The starting design is a 92-residue helical minibinder that rests its first and fourth helices against a Brevundimonas protein annotated as "Transposase and inactivated derivatives". All structures and binding outcomes here are computed, and none has been checked by experiment.

Target, possibly one domain of the protein: MGHTPDPILKPKLAGWMFARSISVASAATALGCSRQTVRNISRPFGDAGRTVPHEALLARIVEWTNGEVTAADFYPPHLNRLLPQEARP

Starting design: SLEEVVDIVEMPLYQALSAEDAQEIIRIIRRRVRRLERQGRLTPYRIILIALRVVARREPGQFRKVAKFIRNNLKDDLDLDWDEIEREALRQ

On binder helix 1, E4 forms a salt bridge with target R39, and D7 with target R39 and R43. Binder I8 and M11 cover target V24, while Y14 reaches target K10 and P44. Target F18 is surrounded by binder P12, Q15 and A16 from helix 1 and K65, V66 and F69 from helix 4. Farther along helix 4, N73 hydrogen-bonds to the backbone of target V24, and D77 pairs with target R35. Each variant makes substitutions in the parent sequence, the best binder design up to that point.

P12A and V66I change two residues that lie against target F18, one from each contacting helix. The variant's predicted grip on the target loosens, and the parent sequence stays. No reliable pose emerges. A disturbed fit around F18 is possible, but neither substitution can be blamed alone.

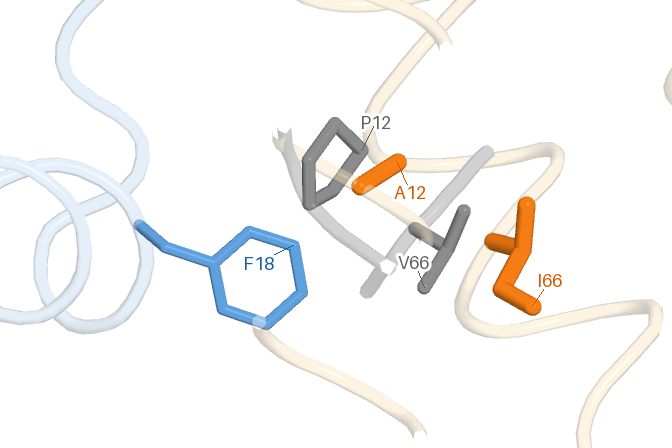
P12A and V66I beside target F18, with old side chains in gray, new ones in orange and target residues in blue. Only one of the repeated predictions is pictured each time, with dashes for its possible hydrogen bonds; only those that persist from model to model count as bonds in the text.

Q23R alters a helix 2 residue with no lasting target contact, and K65M replaces a lysine touching target F18 and A19. Predicted binding goes down, so neither is kept. The binder cannot be placed with confidence, which leaves the cause open.

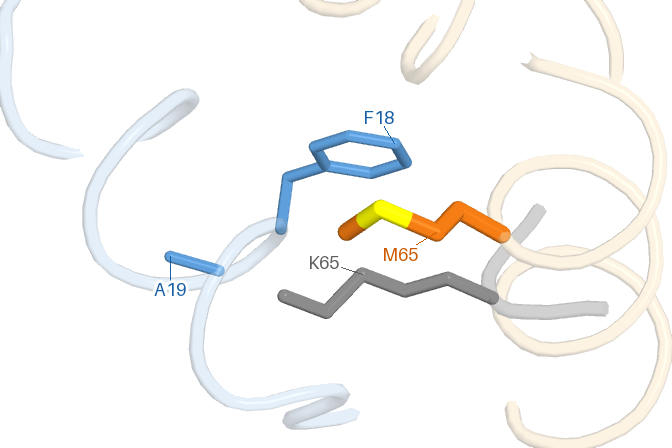
K65M beside target F18 and A19.

D7T replaces the helix 1 aspartate that pairs with target R39 and R43. The computed effect on binding is unfavorable, and D7 stays. There is no dependable pose to inspect, but a neutral threonine cannot form those salt bridges, which probably explains the loss.

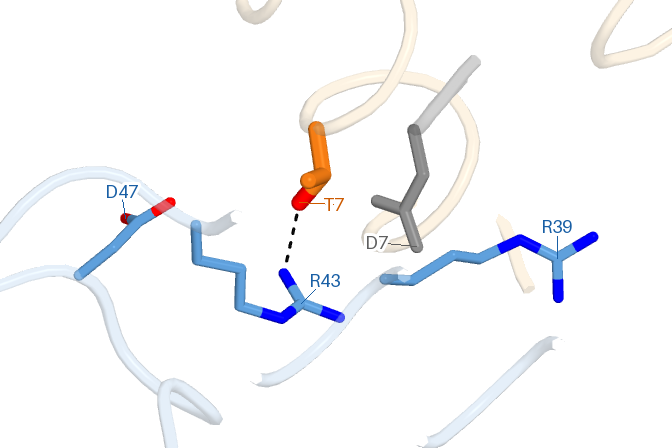
D7T with target R39, R43 and D47.

Y14R replaces the tyrosine that lies against target K10 and P44 and makes a backbone hydrogen bond to K10, while K65P replaces the lysine on target F18 and A19. The predicted binding verdict is favorable, and this variant becomes the parent sequence. Binder R14 keeps the P44 contact and adds a salt bridge to target D47. P65 still touches target F18, although binder A16 draws back from it. Arginine's combination of a long packing stem and a charged tip may help, but the proline could contribute too.

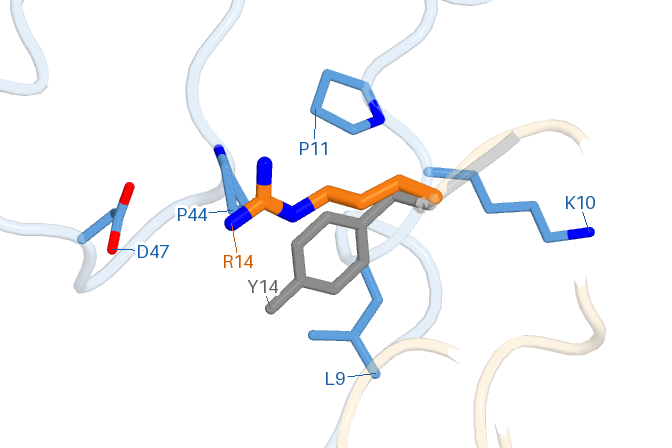
Y14R among target L9, K10, P11, P44 and D47.

In helix 1, E4D shortens a glutamate that now only rests against target R39, and I8M replaces the isoleucine on target V24. The modelled grip neither tightens nor loosens appreciably, so the parent sequence stands. D4 forms a salt bridge with target R39, and M8 touches both V24 and R39, but these added contacts bring no evident net benefit.

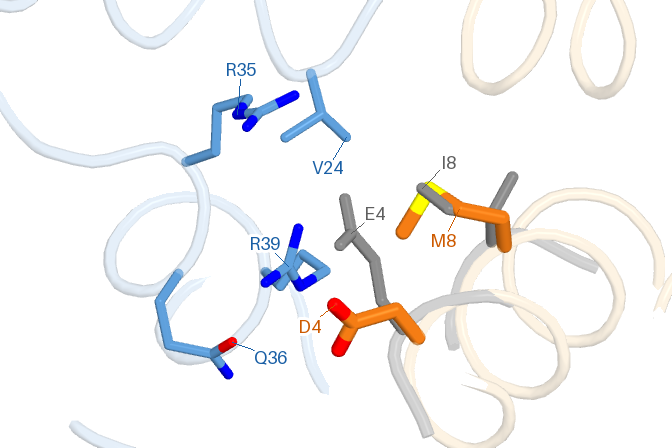
E4D and I8M with target V24, R35, Q36 and R39.

L17E changes a loop residue that makes a backbone hydrogen bond to target K10, and F69M replaces the helix 4 ring lying on target F18. Predicted binding drops sharply, and both are discarded. No trustworthy pose remains. Losing the contact between aromatic rings could be responsible, as could placing a charge where leucine may support the loop.

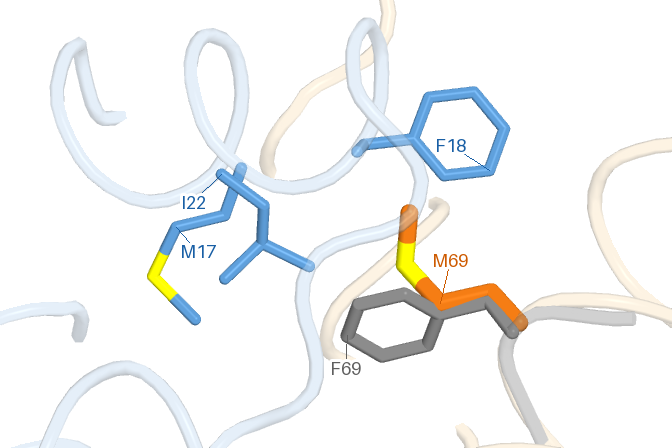
F69M overlaid on the parent pose, with target M17, F18 and I22.

L17Q changes the same loop leucine by target K10, while R27E reverses a helix 2 charge that has no stable target partner. The expected effect on binding is strongly unfavorable, and the parent sequence is retained. The binder's placement is again uncertain. A backbone hydrogen bond does not require leucine, so its side chain may instead hold the loop in shape, though R27E clouds that inference.

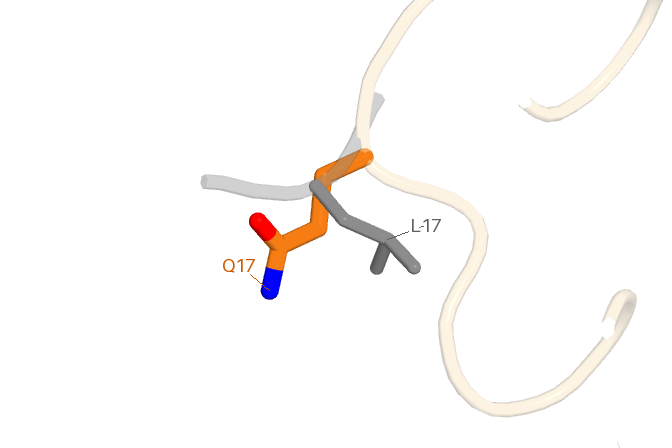
L17Q, with no target residue near enough to be drawn.

D7P, A16R, L17F and A19L come together. In the parent sequence, D7 pairs with target R39 and R43, A16 grazes target F18, L17 bonds to target K10, and binder A19 touches target L9. The computed verdict on binding is strongly unfavorable, and none is kept. Without a credible pose the effects cannot be separated, although proline at position 7 removes the acid and may also distort helix 1.

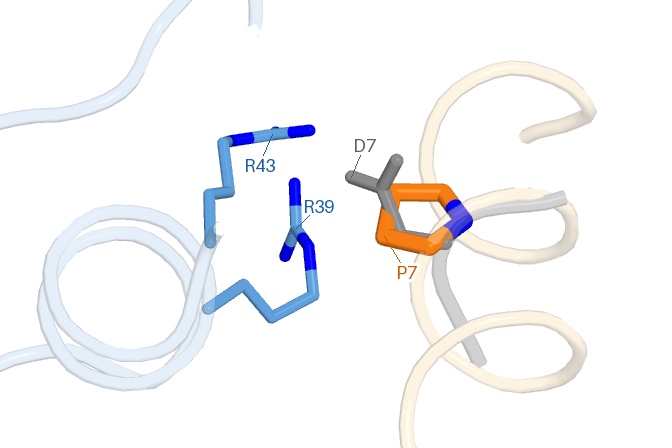
D7P overlaid on the parent pose, with target R39 and R43.

L74F enlarges a helix 4 residue that makes no consistent contact with the target. The predicted grip tightens, and F74 joins the parent sequence. The new ring does not engage the target either, but binder M11 gains contact with target A14, Q15 hydrogen-bonds to the backbone of target P11, and F69 reaches target S21. The benefit seems indirect, perhaps through altered packing within the binder.

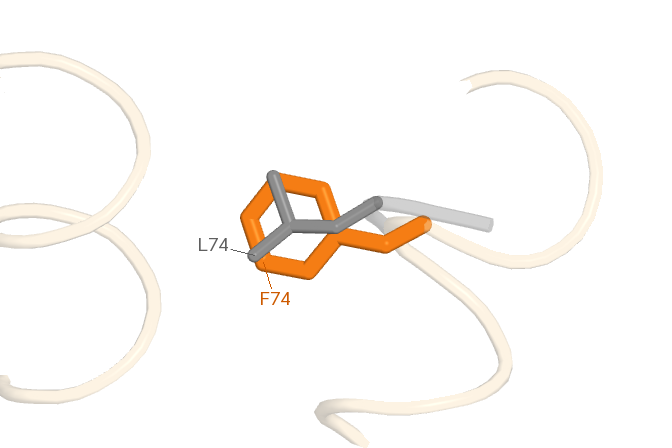
L74F, with no target residue close enough to show.

N72D puts an acid in place of the helix 4 amide that hydrogen-bonds to the backbone of target S21. Modelled binding falls steeply, so N72 stays. The variant has no well-defined pose. Asparagine can donate a hydrogen bond to a backbone carbonyl and aspartate cannot, a plausible reason why such similar shapes behave so differently.

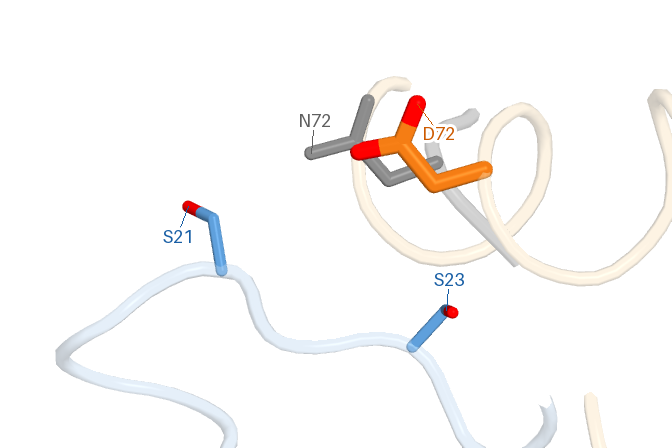
N72D beside target S21 and S23.

P12A replaces the helix 1 proline on target F18, and Q39E changes a helix 2 residue with no regular target contact. The predicted effect on binding is strongly favorable, and both enter the parent sequence. A12 still touches F18, while binder R14 loses its salt bridge to target D47 and Q15 its bond to target P11, so the contacts do not explain the gain. Alanine may make a more regular helix, but P12A fared worse earlier alongside V66I, so any benefit appears to depend on the surrounding sequence.

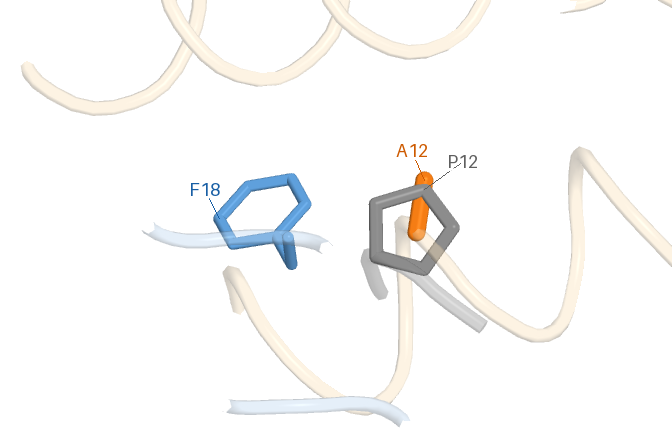
P12A beside target F18.

R46L changes a helix 3 residue that does not engage the target, and F69W enlarges the ring touching target F18 and S21. The predicted binding verdict is neutral, and the parent sequence is unchanged. L46 finds no target partner. W69 keeps both contacts, reaches target V24 and hydrogen-bonds to the backbone of target I22. However, binder A12 leaves target F18 and K68 leaves target S21, which may offset those gains.

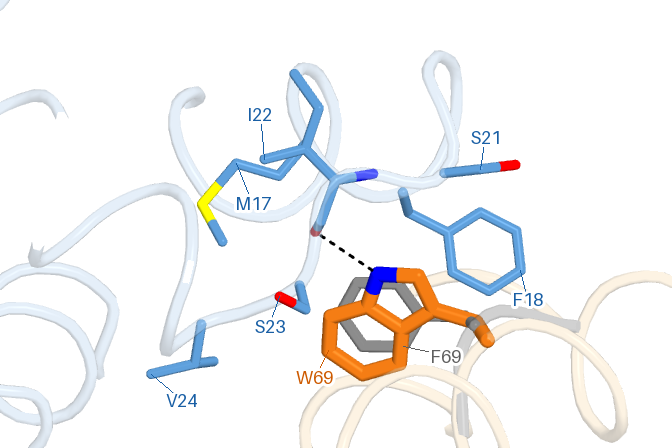
F69W with target M17, F18, S21, I22, S23 and V24.

E4D shortens a glutamate that by now pairs with both target R35 and R39, and R30L replaces a helix 2 arginine that brushes target D47. The computed grip loosens, and neither is carried forward. D4 pairs only with R39, and L30 has no persistent contact. Glutamate's reach may matter once R35 is engaged, which would fit the earlier neutral result involving E4D, but R30L may share the cost.

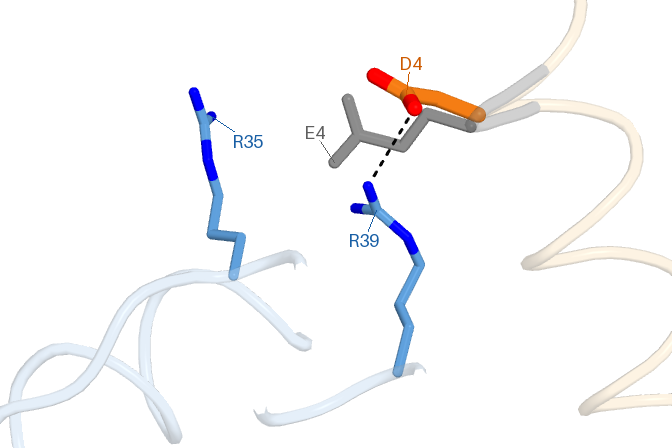
E4D with target R35 and R39.

A19D in helix 2, E59H in a loop, F69W in helix 4 and W82F in helix 5 are combined. Of the old residues, only F69 steadily touches the target, at F18 and S21. Predicted binding goes up, and all four pass into the parent sequence. D19 lies against target L9 and forms a salt bridge with target K10, W69 again adds target V24 and the I22 backbone bond, and H59 and F82 make no lasting contact. Binder Q15 gains a hydrogen bond to the backbone of target G15, while A12 and V66 leave target F18 and K68 leaves target S21. The new charge pair is a plausible contributor, though no substitution is isolated.

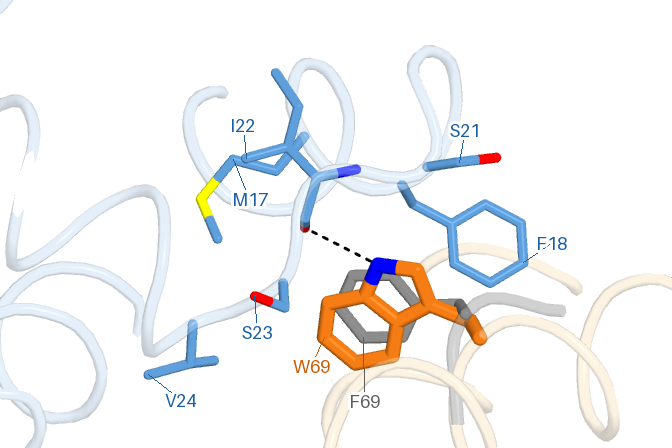
F69W among target M17, F18 and S21 through V24.

N73D changes the helix 4 asparagine that touches target S23 and hydrogen-bonds to the backbone of target V24. The modelled effect on binding is unfavorable, so N73 remains. D73 packs against target S23 and V24 and bonds to the V24 and A25 backbone, and binder I8 picks up target R39. Binder N72, however, loses its bond to target S21. That loss, or the cost of partly burying a charge, may outweigh the additions.

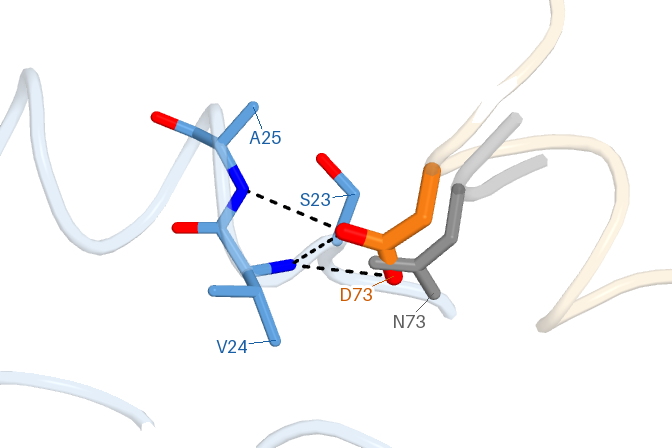
N73D with target S23, V24 and A25.

W69N puts a small amide in place of the indole that spans target F18, S21 and V24 and bonds to the I22 backbone. The predicted binding verdict is strongly unfavorable, and W69 stays. No convincing pose is found. Asparagine can still donate a hydrogen bond, but it probably lacks the reach and nonpolar surface to fill this site.

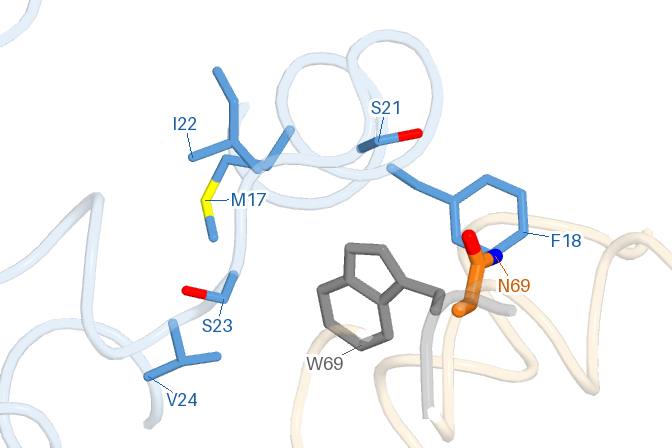
W69N overlaid on the parent pose, with target M17, F18 and S21 through V24.

R14V shortens the helix 1 side chain lying along target K10 and P44. The predicted grip loosens greatly, and R14 is retained. V14 touches K10 but misses P44, which both tyrosine and arginine reach. Length therefore seems to matter, and valine's branched shape may also suit the helix poorly.

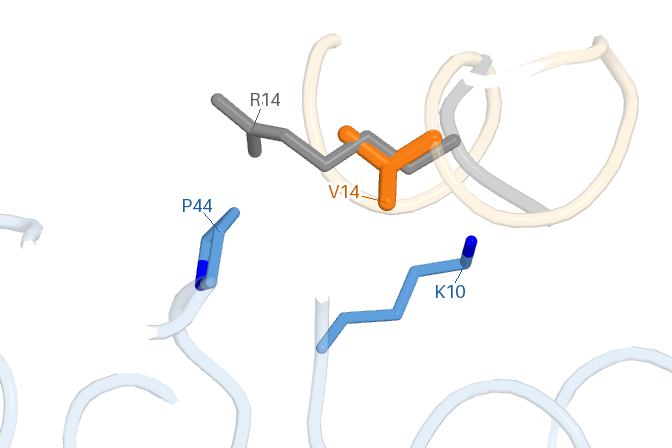
R14V beside target K10 and P44.

The best design overall carries P12A, Y14R, A19D, Q39E, E59H, K65P, F69W, L74F and W82F. It has a confidently modelled interface and is predicted to bind far better than the starting design.

Final design: SLEEVVDIVEMALRQALSDEDAQEIIRIIRRRVRRLEREGRLTPYRIILIALRVVARRHPGQFRPVAKWIRNNFKDDLDLDFDEIEREALRQ

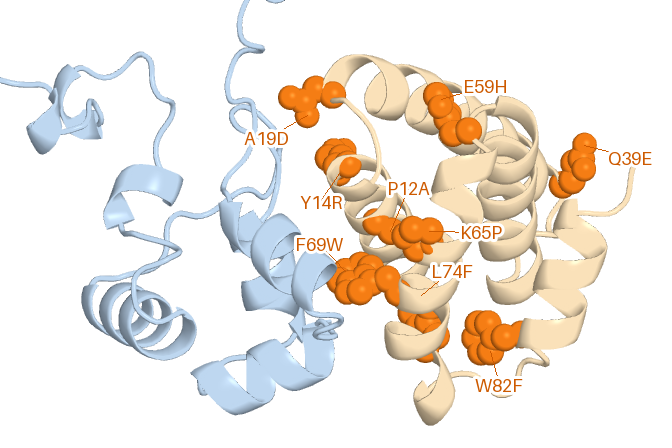
The whole final complex, with the target in pale blue, the binder in pale orange and side chains that differ from the start as orange spheres.

The predictions favor a binder that covers target F18 and V24 with nonpolar surface. A large aromatic at binder position 69 is central, with I8 and M11 on target V24 and Q15, A16 and P65 on target F18. Around this patch they favor acids facing the target's basic residues: aspartate at 7 for R39 and R43, probably glutamate at 4 for R35 and R39, and possibly aspartate at 19 for K10. They also favor a long side chain at 14 that reaches target P44, asparagines at 72 and 73 for the target backbone, and phenylalanine at 74 despite its lack of direct contact. They argue against acids at 72 or 73, short side chains at 14 or 69, and removing the charge at 7. Binder L17 is also best left alone, although it has only been replaced together with other residues.